Antibody Fv variants against a Ferroplasmaceae PepSY domain-containing protein

The starting design is an antibody Fv that rests its three heavy-chain CDR loops against a helix and a strand of the target, a PepSY domain-containing protein from Ferroplasmaceae. All structures and binding outcomes here are predicted, not measured.

Target sequence: MDIQNLKDVKNVCLQNIKDIYGENIQEFTINSIVNNGNTWDVSTEFNFEGYHYTVYISLNSDGEIIKFNQVGKTKIG

Starting design: VH: EVQLVQSGAEVKKPGSSVKVSCKASGGNFYLSAFSWVRQAPGQGLEWMGGIIIAPDTTNYAQKFQGRVTITADESTSTAYMELSSLRSEDTAVYYCARGTLSLIYYLDSWGQGTLVTVSS VL: NFMLTQPHSVSESPGKTVTISCTRSSGSIGSYSIYWYQQRPGSAPTTVIYRGDKRPSGVPDRFSGSIDSSSNSASLTISGLKTEDEADYYCQSYGGSEAIWVFGGGTKLTVL

Here is the predicted structure of the unmutated complex.
Amino acid sequence: MDIQNLKDVKNVCLQNIKDIYGENIQEFTINSIVNNGNTWDVSTEFNFEGYHYTVYISLNSDGEIIKFNQVGKTKIG
Amino acid sequence: EVQLVQSGAEVKKPGSSVKVSCKASGGNFYLSAFSWVRQAPGQGLEWMGGIIIAPDTTNYAQKFQGRVTITADESTSTAYMELSSLRSEDTAVYYCARGTLSLIYYLDSWGQGTLVTVSS
Amino acid sequence: NFMLTQPHSVSESPGKTVTISCTRSSGSIGSYSIYWYQQRPGSAPTTVIYRGDKRPSGVPDRFSGSIDSSSNSASLTISGLKTEDEADYYCQSYGGSEAIWVFGGGTKLTVL
């Protein structure tokens, strides 16, 4: 999928997160999107199965993940 | 481009365990997902489970839940599958296969297979 | 959960066209991606179609995939059949909250 705009970035990131973790993603939030020429650098947060996650993703122009960094996983509660 | 090399054939007794390795070269191991698929003699392909490296998440087919453990070692770029409490019906070729985080369900590379024979 | 049903075997002469079906027992086939694998005797499987109708690099364009929502099935079509196409073919899909993967039972293609 080609990345043409910010809406594409958000859709690709959410779908990738669902594919990686599971369909029942709650409170999905994008904290930043930065275009670095050839890549889109995205900071995300979400809840899944009792944990709050903070995940940084870099996408190329084809929407492929080229970097993935789960920087936070904290128990909700 | 990505090559998967599996450990050699094994002969096991009922009740024992087997651990098969799958060493990846090429590609990005951290951004990979690995599936384990077995094939009994003359039978079709059967998914056992898989691991997604970056988030370190595993999923197992219900049939194998409790007997299969899938792990990975990023420092050696190797995925592992361990099957315990072996029975004669576990005799099969065990394949590892790789996908990416963007296409987890697309297995773009397959290992050569590891024959595990369970005999008394 | 669900099953994928394929014909046990199909046969056809070189140069002809063969179609292998894959019927999904529950859930709409259009809501999930379908993948096709070729396995030659003594070899590991390889992917010939992904996401229903897409070909990996190196797969000839005589291989094509399609979906028929009315029969809830997918099809792999091989035109211009060659003797090297003699193999077992498996469809595969996923689904459900359990994130399960399912292979069809496989179809043995004999090239006459």
């Amino acid at each position: 999928m080609d990345i043409q705009n910010l809406k594409d970035v958000k859709n690709v990131c959410l779908q990738n997160i669902k594919d990686i973790y599971g369909e029942n993603i709650q409170e999905f939030t994008i904290n930043s999107i930065v275009n670095n020429g050839n890549t889109w650098d995205v900071s995300t947060e979400f809840n899944f199965e009792g944990y709050h996650y903070t995940v940084y993703i870099s996408l190329n122009s084809d929407g492929e993940i080229i970097k993935f960094n789960q920087v936070g996983k904290t128990k909700i509660g | 481009e990505v090559q998967l090399v599996q450990s050699g054939a094994e002969v096991k007794k009922p009740g024992s365990s087997v651990k098969v390795s799958c060493k990846a070269s090429g590609g990005n191991f951290y951004l990979s997902a690995f599936s384990w698929v077995r094939q009994a003699p003359g039978q079709g392909l059967e998914w056992m489970g898989g691991i997604i490296i970056a988030p370190d998440t595993t999923n197992y087919a219900q049939k194998f839940q409790g007997r299969v453990t899938i792990t990975a070692d990023e420092s050696t770029s190797t995925a592992y599958m361990e099957l315990s409490s072996l029975r004669s019906e576990d005799t099969a070729v065990y394949y590892c296969a790789r996908g990416t985080l963007s296409l987890i369900y697309y297995l773009d590379s397959w290992g050569q297979g590891t024959l595990v024979t369970v005999s008394s | 959960n669900f099953m994928l049903t394929q014909p046990h075997s199909v046969s056809e002469s070189p140069g002809k066209t063969v179609t292998i079906s894959c019927t999904r027992s529950s859930g709409s086939i259009g809501s999930y991606s379908i993948y096709w694998y070729q396995q030659r005797p003594g070899s590991a499987p390889t992917t010939v179609i992904y996401r229903g109708d897409k070909r990996p690099s190196g797969v000839p364009d005589r291989f094509s995939g399609s979906i028929d929502s009315s029969s809830n099935s997918a099809s792999l079509t091989i035109s211009g059949l060659k003797t090297e196409d003699e193999a077992d073919y498996y469809c595969q899909s996923y689904g459900g909250s359990e994130a399960i993967w399912v292979f069809g039972g496989g179809t043995k293609l004999t090239v006459l």

Binder residues are marked HC (heavy chain) or LC (light chain) and numbered sequentially along each chain. On the helix, HC I52 and P55 lie against target I20, and HC I104 covers target D19 and I20. Along the strand and the loop leading into it, HC Y30 and S102 hydrogen-bond to the backbone of target F68 and I65, respectively. HC L31 touches target I65 and I66, and HC A54 touches target F68. HC L101 spans both regions, meeting target I20, I65 and F68. Each design is compared with its parent sequence, the best one up to that point.

1. LC S31R replaces a CDR-L1 serine that has no stable contact with the target. Against the parent sequence, the change is predicted to make a better binder. The arginine forms a salt bridge with target E23, in the loop after the helix, so the gain probably comes from a long, positive side chain reaching an acid that serine cannot. The change is kept.

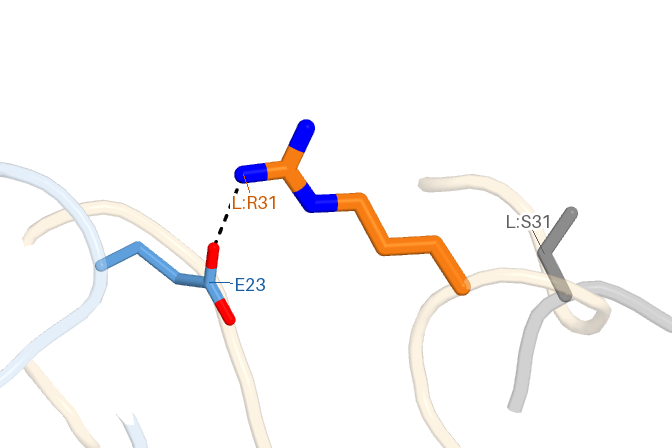
LC S31R beside target E23, with the old side chain in gray, the new one in orange and the target in blue. Each close-up shows one of several predicted models, with close polar atoms joined by dashes; only those that persist from model to model count as bonds in the text.

2. HC A54M/S102I changes the CDR-H2 alanine resting on target F68 and the CDR-H3 serine bonded to the backbone of target I65. Predicted binding drops sharply. The complex cannot be modelled reliably, leaving the new contacts unknown. Methionine may crowd the target's aromatic ring, and isoleucine has no hydroxyl to offer the backbone, but either change could be responsible. Neither is kept.

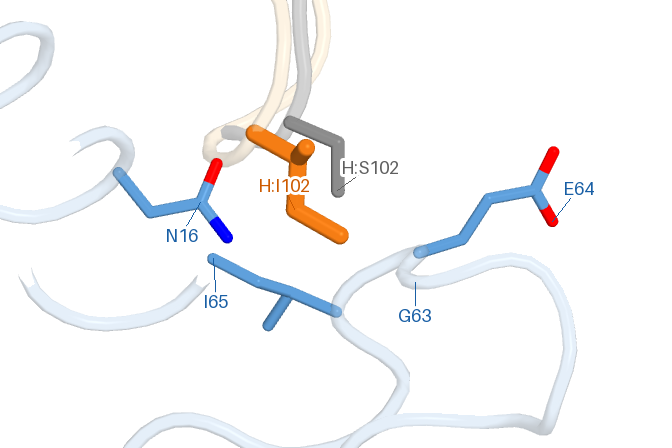
HC S102I laid onto the parent's pose, with target N16, G63, E64 and I65.

3. HC Y30I/I104Y alters the CDR-H1 tyrosine that bonds to the backbone of target F68 and the CDR-H3 isoleucine covering target D19 and I20. With both in place, the binder is expected to fall far short of the parent sequence. No dependable pose emerges. A lost hydrogen bond at the strand and excess bulk at the helix are both plausible causes, and the pair is dropped.

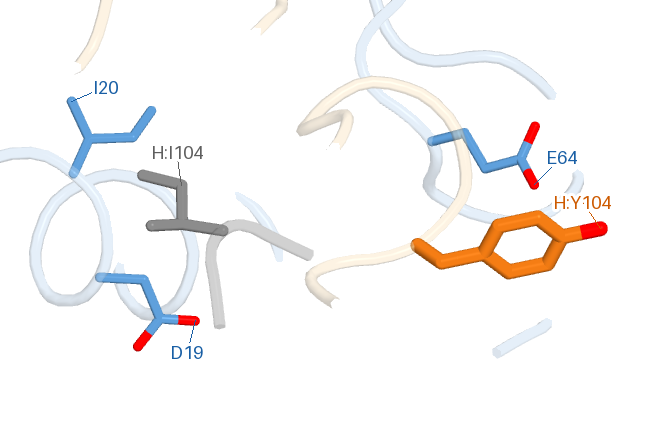
HC I104Y overlaid on the parent's pose, with target D19, I20 and E64.

4. HC S102P changes only the serine that hydrogen-bonds to the backbone of target I65. Compared with the parent sequence, its computed binding is much worse. Its placement on the target is uncertain. Proline has neither a hydroxyl nor a backbone NH to donate, and its ring restricts the chain, so it probably removes the bond and may distort CDR-H3. Serine stays.

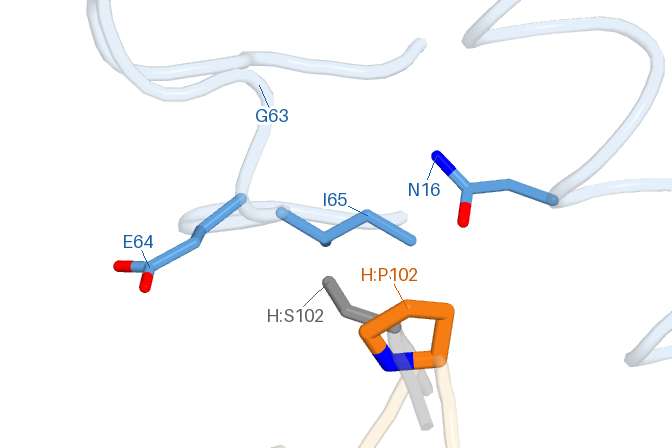
HC S102P with target N16, G63, E64 and I65.

5. HC P55I/LC A99K replaces a CDR-H2 proline, which in the parent sequence touches target I20, Y21 and F68, and a CDR-L3 alanine with no lasting contact. The predicted outcome is a binder likely tighter than its parent. Isoleucine meets the same residues as proline, while lysine hydrogen-bonds to the backbone of target D19 and I20. HC L31 loses its contact with target F68. Isoleucine may fill the hydrophobic patch better, and lysine suits the exposed carbonyls at a helix end, though their contributions cannot be separated. Both carry forward.

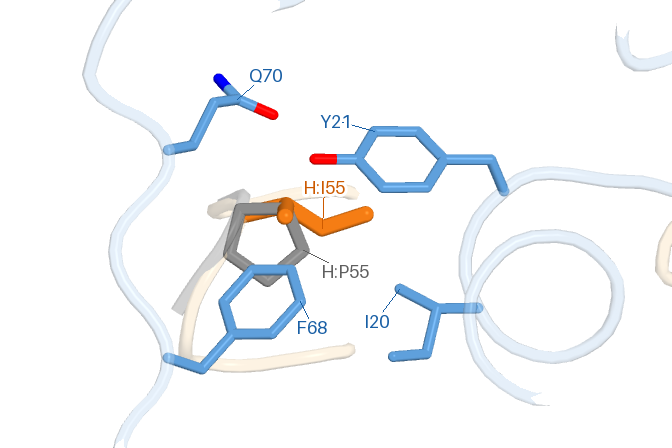
HC P55I with target I20, Y21, F68 and Q70.

6. LC G96D puts an acid in place of a CDR-L3 glycine that only grazes target E23. The change is predicted to leave binding about where it is in the parent sequence. Aspartate makes equally little contact, which suggests that this position is too peripheral for its charge to matter much. Glycine is retained.

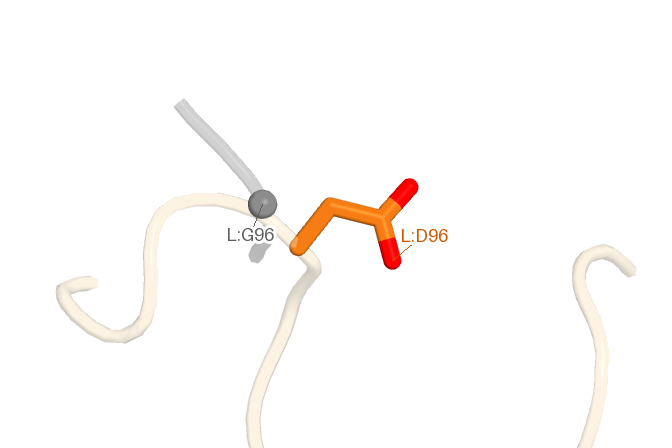
LC G96D, with no target residue near enough to be drawn.

7. HC I52L/L101V makes two conservative changes, at the CDR-H2 isoleucine touching target I20 and the CDR-H3 leucine touching target I20 and F68. Modelled binding goes down steeply. HC L52 still meets target I20, while HC V101 contacts target I20 and I65 but no longer F68. The shorter valine may leave the hydrophobic centre underfilled, although the altered branching at HC 52 could also contribute. The parent sequence stands.

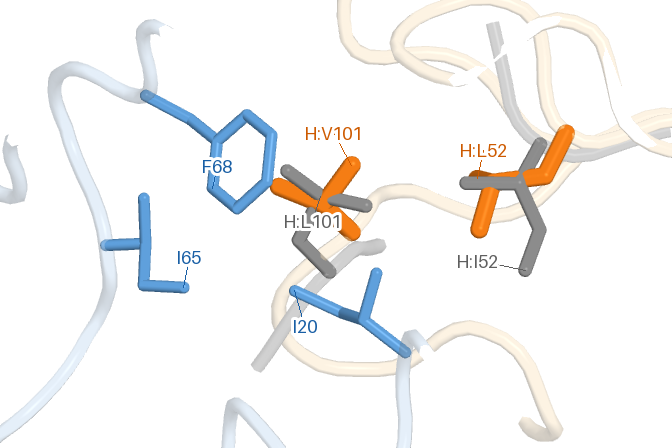
HC I52L/L101V with target I20, I65 and F68.

8. HC I52F exchanges that same isoleucine on target I20 for an aromatic residue. With this change, the binder is predicted to underperform the parent sequence by a wide margin. No trustworthy bound arrangement is found. The ring is probably too large or rigid for the space, implying that hydrophobicity alone is not enough here. Isoleucine stays.

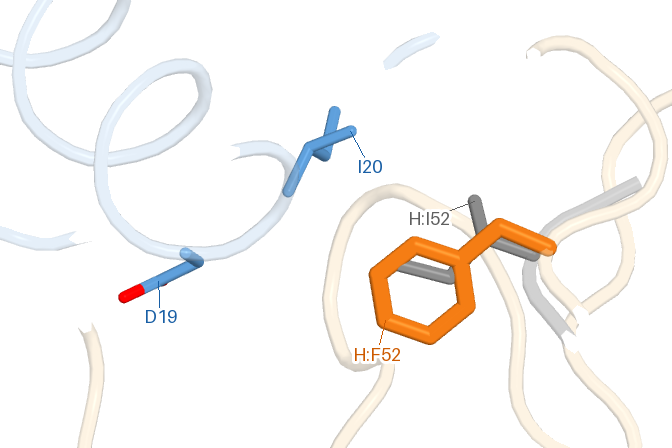
HC I52F with target D19 and I20.

9. HC S102T/LC K99R changes two residues that hydrogen-bond to the target backbone, the serine at target I65 and the lysine at target D19 and I20. Set against the parent sequence, this design has better predicted binding. Threonine preserves the bond and adds packing against target E64. Arginine bonds to the backbone of target I20 and Y21 and lies against target Y21 and G22. Each appears to keep useful polar chemistry while adding contact surface, so either or both may explain the gain. Both are kept.

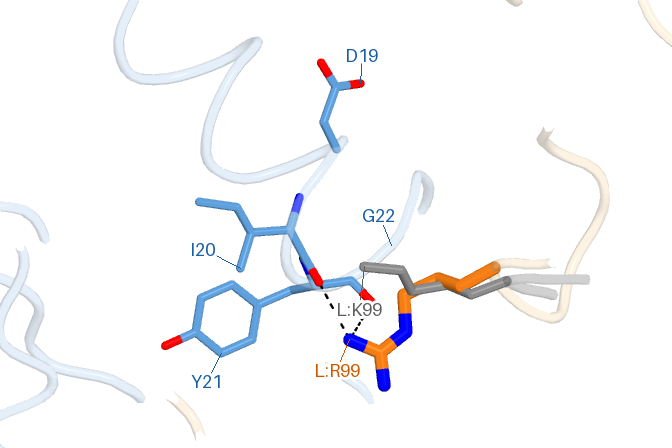
LC K99R with target D19, I20, Y21 and G22.

10. HC Y105I replaces a CDR-H3 tyrosine that leans on target D19 and hydrogen-bonds to its backbone. The prediction is for a binder likely looser than the parent sequence. Isoleucine scarcely reaches that aspartate, and its side chain cannot hydrogen-bond. A new bond from LC Y32 to target E23 apparently does not make up for the tyrosine's reach and polar tip. The change is dropped.

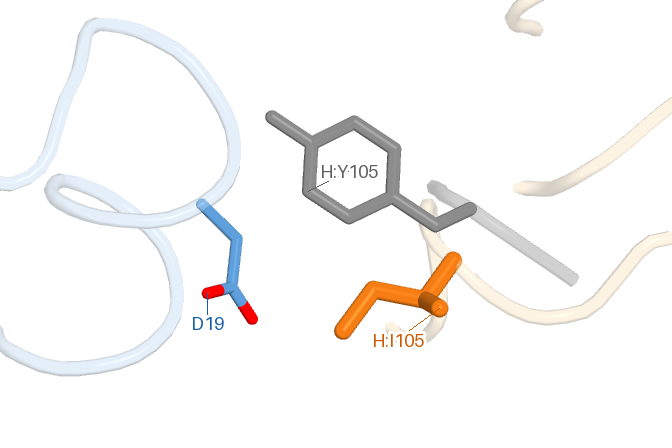
HC Y105I with target D19.

11. HC I52L/LC R31L changes the isoleucine on target I20 and the arginine that salt-bridges target E23, hydrogen-bonds to target Q15 and sits near the like charge of target K18. The pair is predicted to make a far poorer binder than the parent sequence. HC L52 keeps its contact, but LC L31 has no stable partner. HC Y105 stops packing against target D19 and LC R99 loses its bond to target Y21, while HC I55 gains contact with target Q70. Losing the salt bridge probably hurts, but HC I52L also appears in design 7 and may share the blame. Neither change is kept.

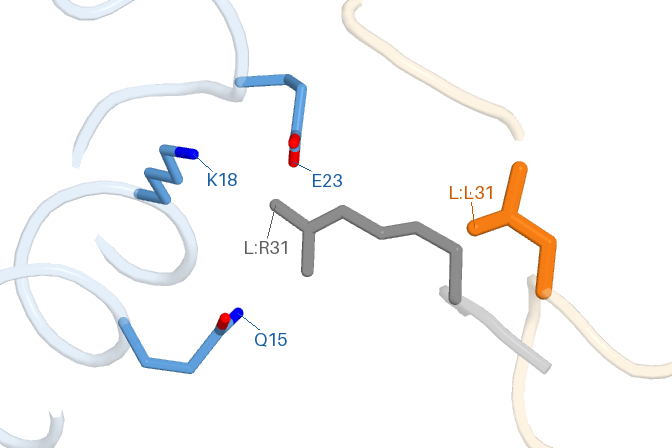
LC R31L with target Q15, K18 and E23.

12. HC T102R/LC R31H replaces the threonine that touches target E64 and bonds to target I65, along with the arginine engaging target Q15 and E23. Computed binding falls a long way. HC R102 still touches target E64 but loses the backbone bond, and LC H31 makes no persistent contact. HC L31 also comes away from target I65 and I66, and HC I104 from target I20. A bulky residue at HC 102 may push the loops off the site, while histidine probably lacks the reach and charge for the salt bridge. Both are dropped.

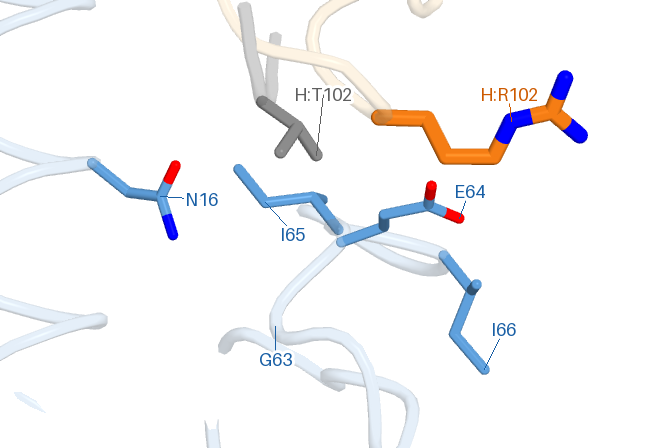
HC T102R with target N16, G63, E64, I65 and I66.

13. LC S33G removes the side chain of a CDR-L1 serine that has no consistent target contact. With glycine in place, the binder is predicted to outperform the parent sequence. Glycine makes no stable contact either, but nearby LC R31 gains a salt bridge with target D19 and is no longer close to target K18. The effect looks indirect, with extra room or backbone freedom perhaps letting the arginine settle among more favorable charges. The change is kept.

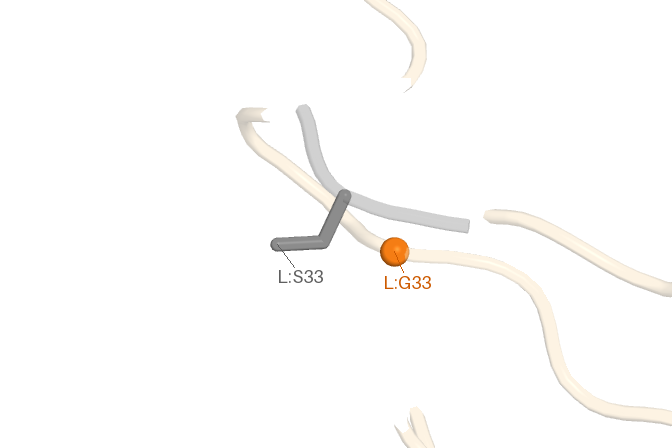
LC S33G, with no target residue close enough to be shown.

14. HC A54S adds a hydroxyl to the alanine resting on target F68. Compared with the parent sequence, its modelled binding is worse. Serine touches the same residue, so the contacts alone do not explain the loss. One possibility is the cost of burying a polar group against a nonpolar ring. Alanine stays.

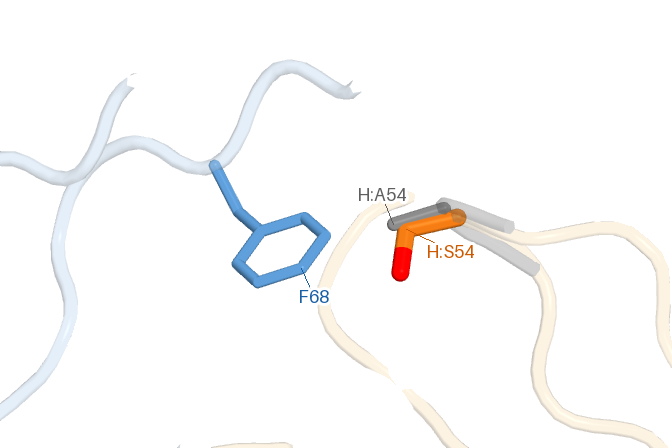
HC A54S with target F68.

15. HC L101Q/Y105R changes the leucine on target I20 and F68 and the tyrosine that both touches and hydrogen-bonds to target D19. The expected outcome is a binder much looser than the parent sequence. The prediction gives no reliable binding mode. Glutamine would bring a polar amide into the hydrophobic centre, and arginine may not reproduce the tyrosine's fit despite its complementary charge. The two effects are not separated, and neither change is kept.

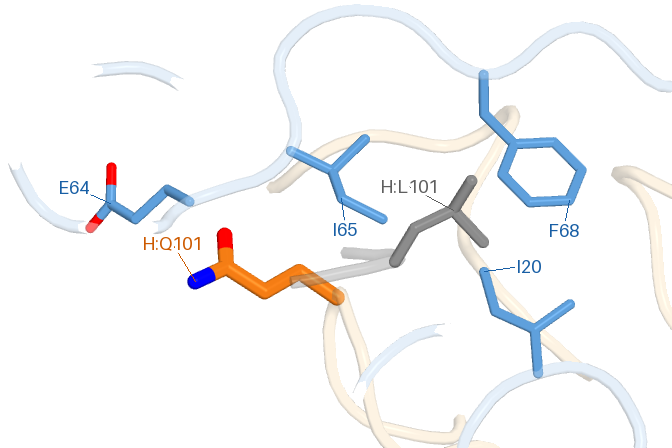
HC L101Q with target I20, E64, I65 and F68.

The best of the series is design 13, which differs from the start by HC P55I/S102T and LC S31R/S33G/A99R. It is predicted to bind far better than the starting design, and its interface is modelled with confidence.

Final design: VH: EVQLVQSGAEVKKPGSSVKVSCKASGGNFYLSAFSWVRQAPGQGLEWMGGIIIAIDTTNYAQKFQGRVTITADESTSTAYMELSSLRSEDTAVYYCARGTLTLIYYLDSWGQGTLVTVSS VL: NFMLTQPHSVSESPGKTVTISCTRSSGSIGRYGIYWYQQRPGSAPTTVIYRGDKRPSGVPDRFSGSIDSSSNSASLTISGLKTEDEADYYCQSYGGSERIWVFGGGTKLTVL

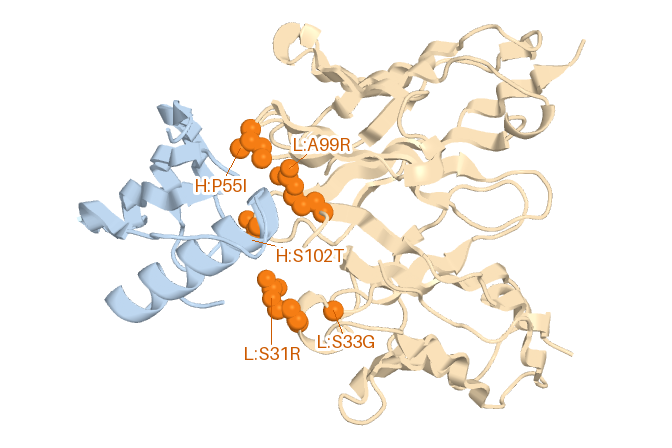
The whole final complex, with the target in pale blue, the binder in pale orange and the side chains that differ from the start as orange spheres.

The predictions favor closely fitted nonpolar side chains over target I20, Y21 and F68: alanine at HC 54, isoleucine at HC 55 and leucine at HC 101, with HC L31 lying along target I65 to F68. Isoleucine remains the preferred residue at HC 52, although it is not among the final model's direct contacts. Beside this patch, HC Y30 and a small hydroxyl-bearing residue at HC 102 supply hydrogen bonds to the target backbone.

Around the helix end, the predictions favor long hydrogen-bond donors and positive charge. Arginine at LC 31 pairs with target D19 and E23, apparently helped by glycine at LC 33, and arginine at LC 99 reaches the backbone of target Y21. HC I104, HC Y105 and LC Y94 gather around target D19, while LC Y32 bonds to target E23.

Single changes argue against phenylalanine at HC 52, serine at HC 54, proline at HC 102 and isoleucine at HC 105. Paired changes suggest, less directly, avoiding a shorter or polar residue at HC 101, a bulky one without a hydroxyl at HC 102, and loss of the arginine at LC 31.